# Fitting a nanobody to a Verrucomicrobiaceae lipoprotein

The nanobody covers a largely helical patch of a Verrucomicrobiaceae lipoprotein, where leucine and valine side chains lie among polar and charged neighbours. All structures and outcomes here are computed, so every verdict on binding is a prediction, not a measurement.

Target: MKSLPLLALASLLLCSCSGTHSTIRDGYAYQMTEDQAGTLVDTVIRSNIVNDRMLPGSKLVASGYDRAMTDTQTYTATAVAVPRLNAYGFEVQHEGTMFNGPTKAKHIFATLNERAALVGPRVSVK

Starting nanobody: QVKLEESGGGLVQAGRSLRLSCAASEHLSRLGYMGWFRQAPGKERESVAVIEVKSGSTSYADSVKGRFTISRDNAKKTLYLQMNSLKPEDTAVYYCAALGADFSDSVSWGQGTQVTVSS

This is the structural model for those sequences.
């Protein structure tokens, strides 16, 4: 283990935590089953990430990453249940240091909503 | 990617009916979901009617329920939208769309057909 000065180690940790973070969601959901919602987040993340870069997820949460040199961009899509409406809304989170991360997260979010609108009717959560 | 071509649009008086057709380049059984969307000037494109091809399950926007009916003819590779009791608010470009059952490909869109409902 390389020994670093305490301040240098703290600076390295702060640099890792000072990357770009974004969360994208809206006030809409789409009527669909849990299986449809889970398949949708998984496939949209896979189509925007190289296959071997998928991270472990859950039924309603898919994550993957892009890597360029020492930088990693992580994208997470979540299907958020709205049980009273039999619907799922979507949330996309991005974490990383590359400038175009938020733009790709916006693209992933738009793709989720475009496809969800063919699966079921859009409803307002509020 | 399936190719989709809409037809049947035009100018129609309020209260009348129109049927839109969407010809697909492949058998509809190879698709997962199909639907009709519309976009009025200055508005977002919205889902009007959708069908899950395997089950035949249909869903409609509230604004068209009871007036519009989505249907298909597998032999003709054609999706239909029967639009009854048309209102000026239904004026829009109507698009046919398709999505694979596994969601792995992007949505395929037609070029659109204009529907204009006069008072």

Numbering is sequential along each chain, not by antibody convention. Each round makes substitutions in the binder, working from the best design so far, called the template.

## CDR1 and its partners

Round 1. CDR1's Tyr33 hydrogen-bonds to target Gln36 and rests against target Leu118 and Val119, while CDR3's Asp105 has a backbone hydrogen bond to target Arg115. What does Tyr33Val + Asp105Ile do?

Prediction: It ranks far worse, with no reliable placement on the target. Valine lacks tyrosine's reach and hydroxyl, but either substitution could be responsible.

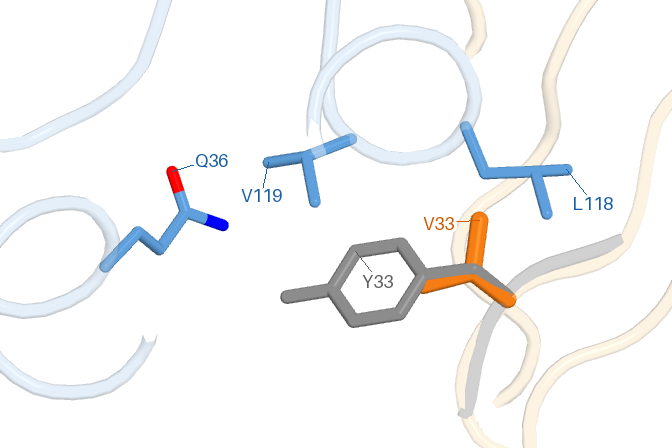
Tyr33Val overlaid on the template's pose, with the old side chain gray, the new one orange, and target Gln36, Leu118 and Val119 blue. The close-ups each come from a single predicted structure, whose polar contacts are dashed; the description keeps to bonds found in a majority of the models.

Round 2. CDR3's Ser106 only grazes target Arg115. How does Tyr33Asn + Ser106Val fare, again replacing the ring beside target Gln36?

Prediction: The variant is far inferior by the score, and its position is uncertain. Asparagine can hydrogen-bond, but probably covers the target's nonpolar side chains poorly.

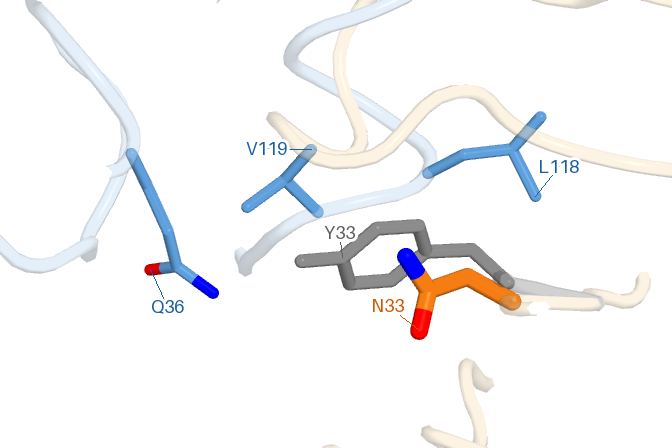
Tyr33Asn overlaid on the template's pose, near target Gln36, Leu118 and Val119.

Round 3. CDR3's Phe103 lies against target Thr39, Leu40, Thr43 and Val119, and its backbone bonds to Arg115. What follows when Tyr33Gln + Phe103Leu replaces both rings?

Prediction: Binding is much less likely, by the model. No dependable complex emerges to show which substitution matters.

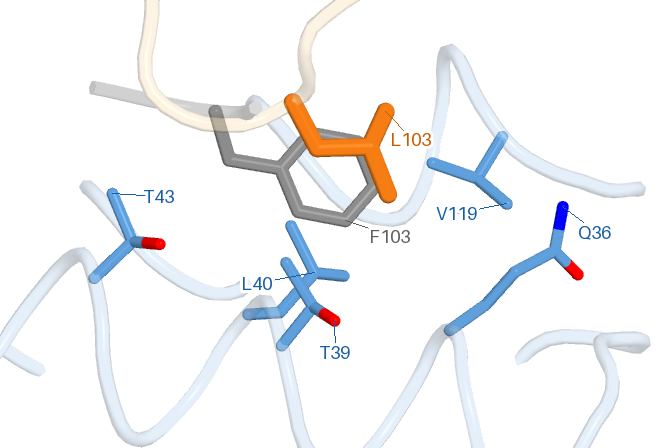
Phe103Leu with target Gln36, Thr39, Leu40, Thr43 and Val119.

## Along CDR3 and across to CDR2

Round 4. In CDR3, Ala98 brushes target Leu118, Asp102 skims target Thr39 and Thr43, and Asp105 bonds through its backbone to target Arg115. What about Ala98Glu + Asp102Ser + Asp105Glu?

Prediction: The set is very harmful, leaving no credible pose. A larger, charged residue near target Leu118 is one possible cause.

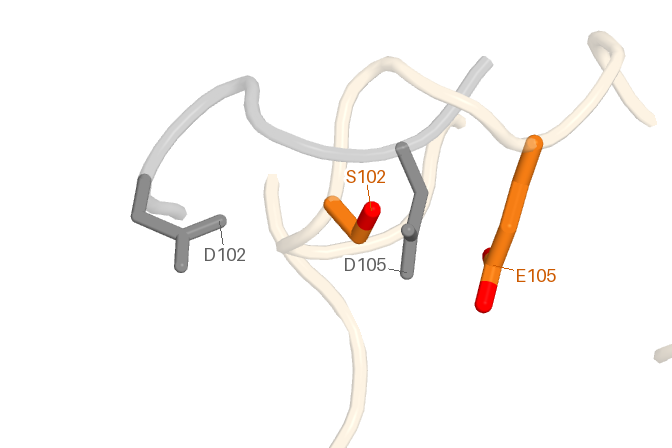
Asp105Glu and Asp102Ser, with no target residue near enough to draw.

Round 5. CDR2's Ser59 touches Pro121 in a target loop. How does Tyr33Gln + Ser59Glu, which also alters the contact with target Gln36, compare?

Prediction: It ranks far below the template and cannot be placed reliably. Glutamine may be too polar to replace the ring's packing, though the added charge could also matter.

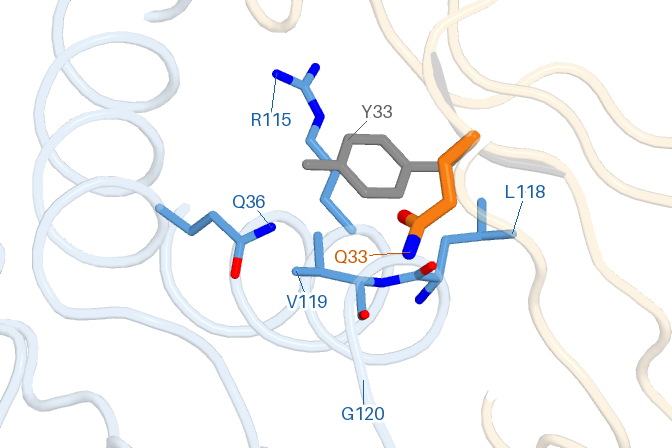
Tyr33Gln overlaid on the template's pose, near target Gln36, Arg115, Leu118, Val119 and Gly120.

Round 6. Like Tyr33, CDR3's Ala97 and Val107 meet target Leu118, and Val107 also reaches Glu114 and Arg115. What comes of Tyr33Leu + Ala97Thr + Val107Met?

Prediction: By the score it is much inferior, and the pose is unresolved. Reshaping three neighbours of target Leu118 together may spoil their fit.

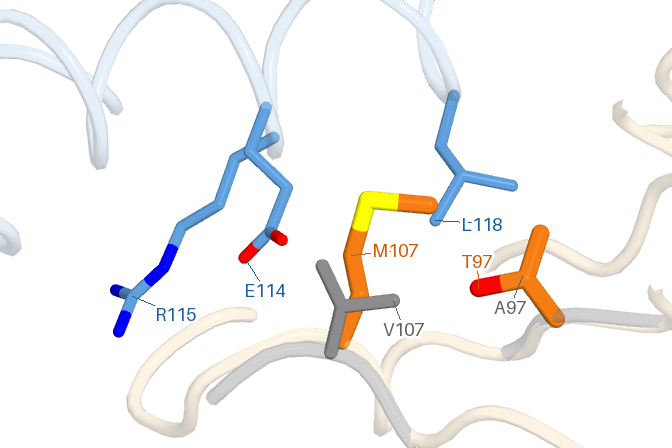
Val107Met and Ala97Thr overlaid on the template's pose, near target Glu114, Arg115 and Leu118.

## CDR3 against the helices

Round 7. CDR3's Leu99 leans on target Arg115 and Leu118, while Tyr33 and Phe103 share target Val119. Where does Tyr33Pro + Leu99Gln + Phe103His land?

Prediction: It ranks far worse, without a trustworthy pose. Glutamine and histidine bring polarity to nonpolar contacts, and proline may distort the backbone.

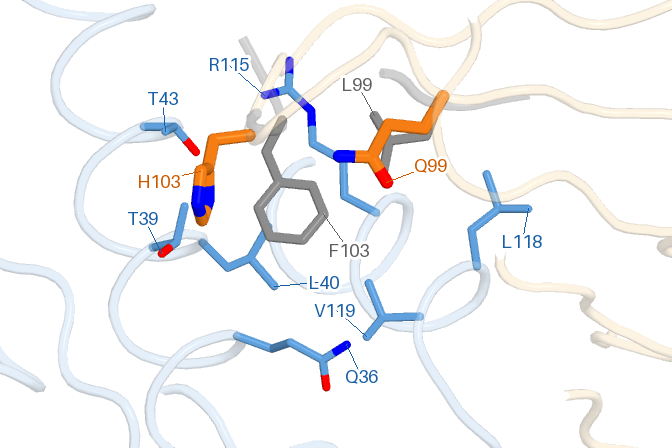
Phe103His and Leu99Gln overlaid on the template's pose, near target Gln36, Leu40, Arg115, Leu118 and Val119.

Round 8. Tyr33Phe + Phe103Gly removes the hydroxyl facing target Gln36 and the side chain against target Leu40. What happens?

Prediction: The model finds binding far less likely and settles on no clear arrangement. Glycine probably leaves a gap, although the hydroxyl's role cannot be separated out.

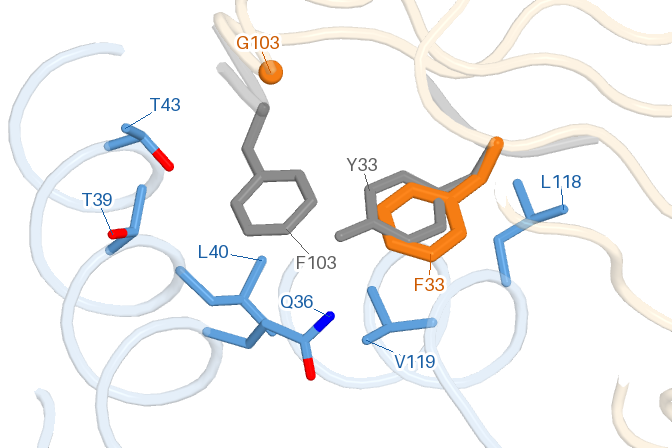
Phe103Gly and Tyr33Phe overlaid on the template's pose, near target Gln36, Thr39, Leu40, Thr43, Leu118 and Val119.

Round 9. What if Phe103Lys alone replaces the ring beside target Leu40 and Val119?

Prediction: This single substitution is predicted to be very harmful, and no convincing pose remains. Burying a charge against those nonpolar residues is probably costly.

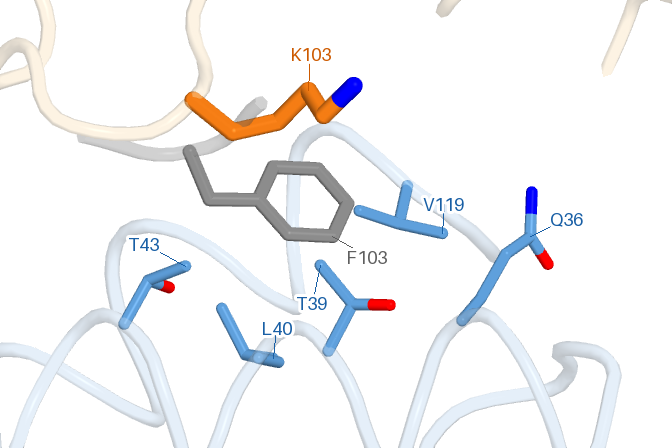
Phe103Lys overlaid on the template's pose, near target Gln36, Thr39, Leu40, Thr43 and Val119.

Round 10. Phe103Leu + Val107Ile changes that same ring and the valine against target Glu114, Arg115 and Leu118. How does it rank?

Prediction: It ranks better and becomes the template. Leu103 contacts target Gln36, Leu40 and Val119, with a backbone hydrogen bond to Thr43, while Ile107 keeps valine's partners. In the binder's framework, Phe37 gains contact with target Glu114 and Arg45 forms a salt bridge to it. Binder Trp109 loses its hydrogen bond to that glutamate, and binder Glu44 its salt bridge to target Arg122. The two nonpolar replacements may together seat the binder more snugly.

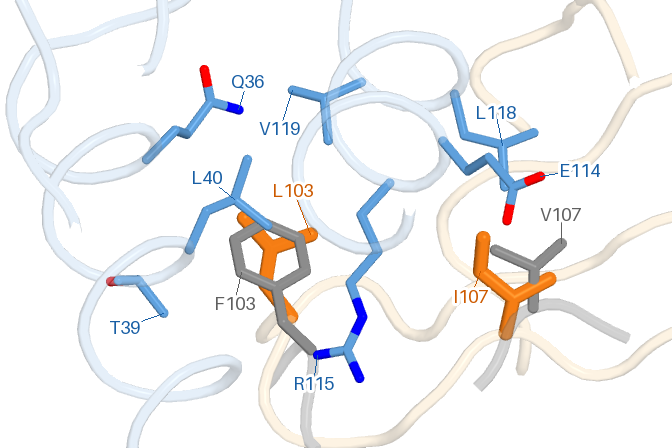
Phe103Leu and Val107Ile with target Gln36, Thr39, Leu40, Glu114, Arg115, Leu118 and Val119.

Round 11. Ile107 now sits against target Glu114, Arg115 and Leu118. What does Ile107Trp do?

Prediction: The result is far inferior by the score, with no reliable placement. Tryptophan is probably too bulky for a space that accepts valine or isoleucine.

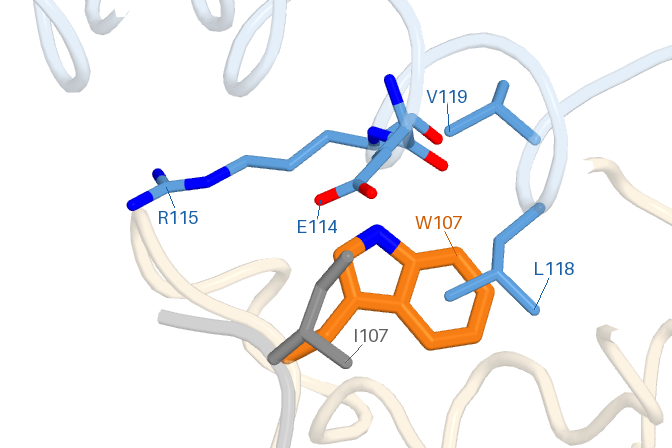
Ile107Trp overlaid on the template's pose, near target Glu114, Arg115, Leu118 and Val119.

## Around target Leu118 and Arg115

Round 12. Tyr33 spans target Gln36, Leu118 and Val119, and Ala97 touches that leucine too. How does Tyr33Met + Ala97Phe fare?

Prediction: The pair appears harmless, ranking about the same, and is not carried forward. The binder adopts a different pose, with Met33 against target Gln36, Thr39, Leu40 and Val119, and Phe97 on Leu118. New packing may offset the lost hydrogen bond.

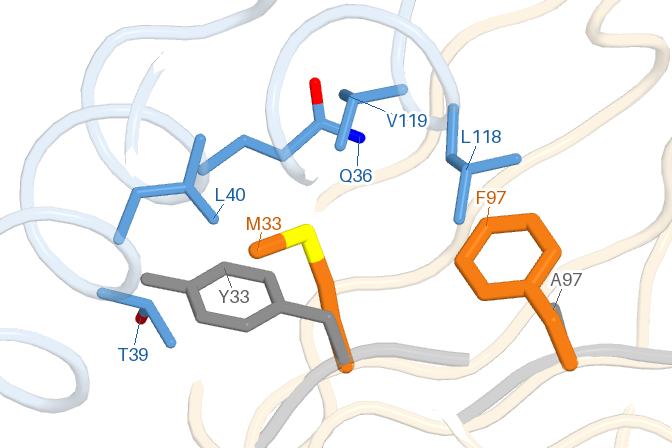
Tyr33Met and Ala97Phe with target Gln36, Thr39, Leu40, Leu118 and Val119, the old binder overlaid on the new pose.

Round 13. CDR1's Leu31 and CDR3's Gly100 make no lasting target contact, and Ser106 only brushes target Arg115. What about Leu31Phe + Gly100Ser + Ser106Gly?

Prediction: The variant is superior by the score, so all three substitutions enter the template. The contacts are essentially unchanged and do not explain the gain.

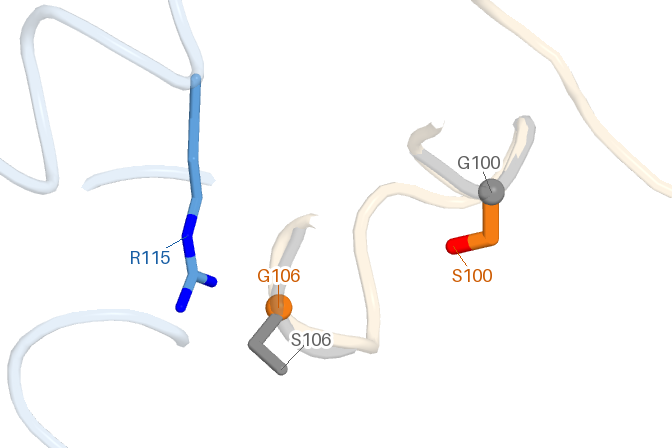
Ser106Gly and Gly100Ser with target Arg115.

Round 14. CDR2's Val50 rests on target Leu118. What is the effect of Val50Ala?

Prediction: Binding is more likely, by the model, and the substitution is kept. Alanine still touches Leu118, so the smaller side chain may let it settle with less crowding.

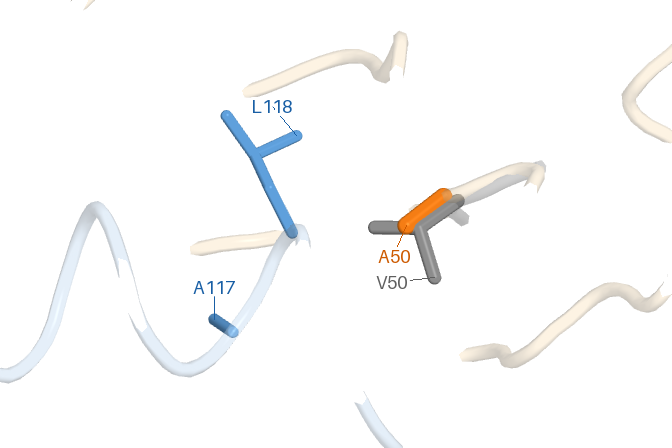
Val50Ala with target Ala117 and Leu118.

Round 15. Tyr33 and Leu99 both meet target Leu118, and Ser59 meets target Pro121. Where does Tyr33Val + Ser59Met + Leu99Glu land?

Prediction: It ranks far worse and yields no dependable complex. Losing the ring and putting a charge beside Leu118 are both plausible causes.

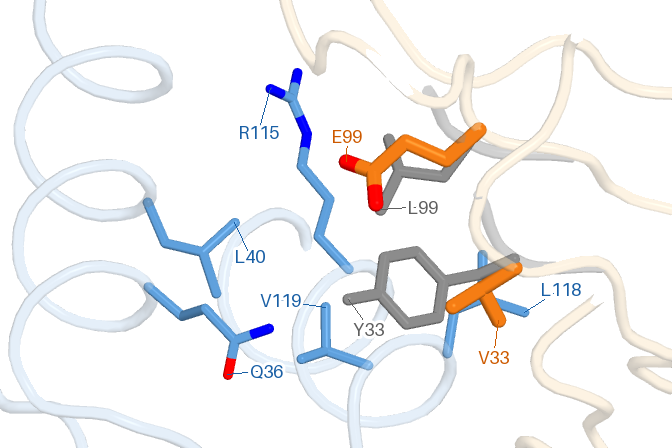
Tyr33Val and Leu99Glu overlaid on the template's pose, near target Gln36, Leu40, Arg115, Leu118 and Val119.

Round 16. Ala50 touches target Leu118, as does Ile107, which also meets target Glu114 and Arg115. What follows from Ala50Val + Ile107Val?

Prediction: Restoring both valines is predicted to be very harmful. They keep the same partners, but binder Phe37 trades target Glu114 for Ala117, and Leu103 gains a backbone bond to target Arg115. The loss is larger than the gain in round 14, suggesting that isoleucine at 107 also contributes.

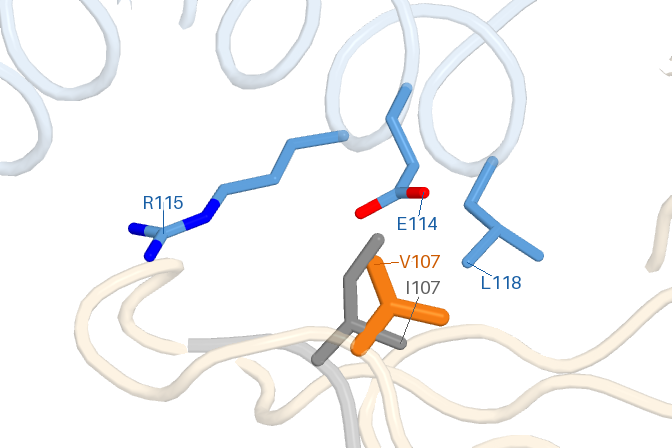
Ile107Val with target Glu114, Arg115 and Leu118.

Round 17. Leu99 lies across target Arg115 and Leu118. How does Leu99Val compare?

Prediction: It ranks worse, so the template stands. Valine keeps the contact with Leu118 but loses Arg115, probably because it is too short.

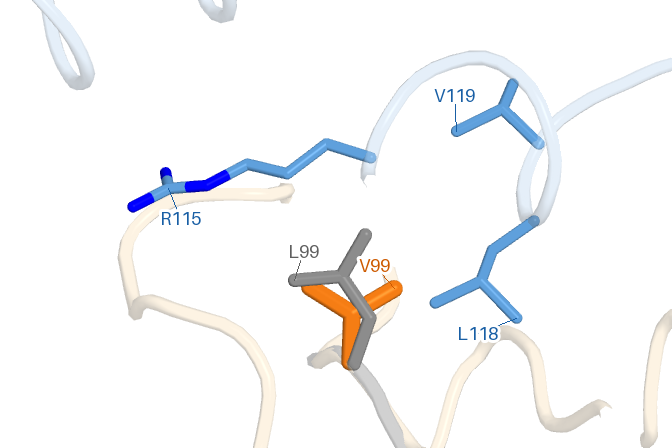
Leu99Val with target Arg115, Leu118 and Val119.

## The whole interface

The best design, from round 14, carries Leu31Phe + Val50Ala + Gly100Ser + Phe103Leu + Ser106Gly + Val107Ile. It ranks far better than the start, and its interface is confidently predicted.

Final nanobody: QVKLEESGGGLVQAGRSLRLSCAASEHLSRFGYMGWFRQAPGKERESVAAIEVKSGSTSYADSVKGRFTISRDNAKKTLYLQMNSLKPEDTAVYYCAALSADLSDGISWGQGTQVTVSS

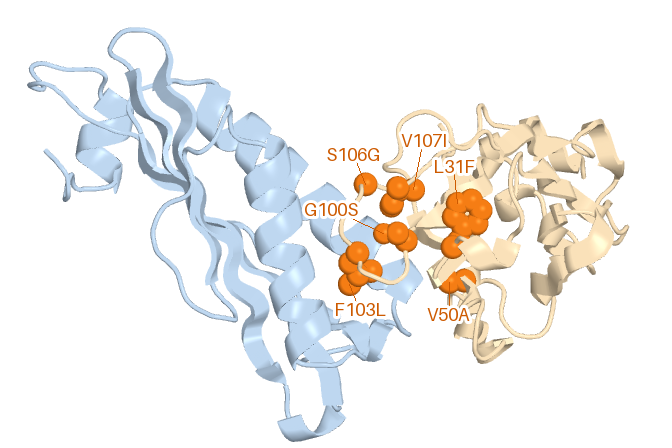
The final complex, with the target pale blue, the binder pale orange, and side chains that differ from the start as orange spheres.

The predictions favor closely fitted nonpolar side chains around target Leu118: a small alanine at binder position 50, leucine's reach at 99 and isoleucine at 107, alongside Phe37 and Ala97. They also favor a nonpolar residue at 103 against target Leu40 and Val119, with leucine, paired with Ile107, doing best.

Polar contacts border this core: binder Tyr33 with target Gln36, Arg45 with target Glu114, and the backbone of Asp105 with target Arg115. Tyrosine is the safer choice at 33, although it is never changed alone and methionine paired with Phe97 ranks similarly.

The predictions disfavor lysine at 103, tryptophan's bulk at 107 and shortening Leu99. Less certainly, because those substitutions come in groups, they also argue against polar or charged replacements beside target Leu118.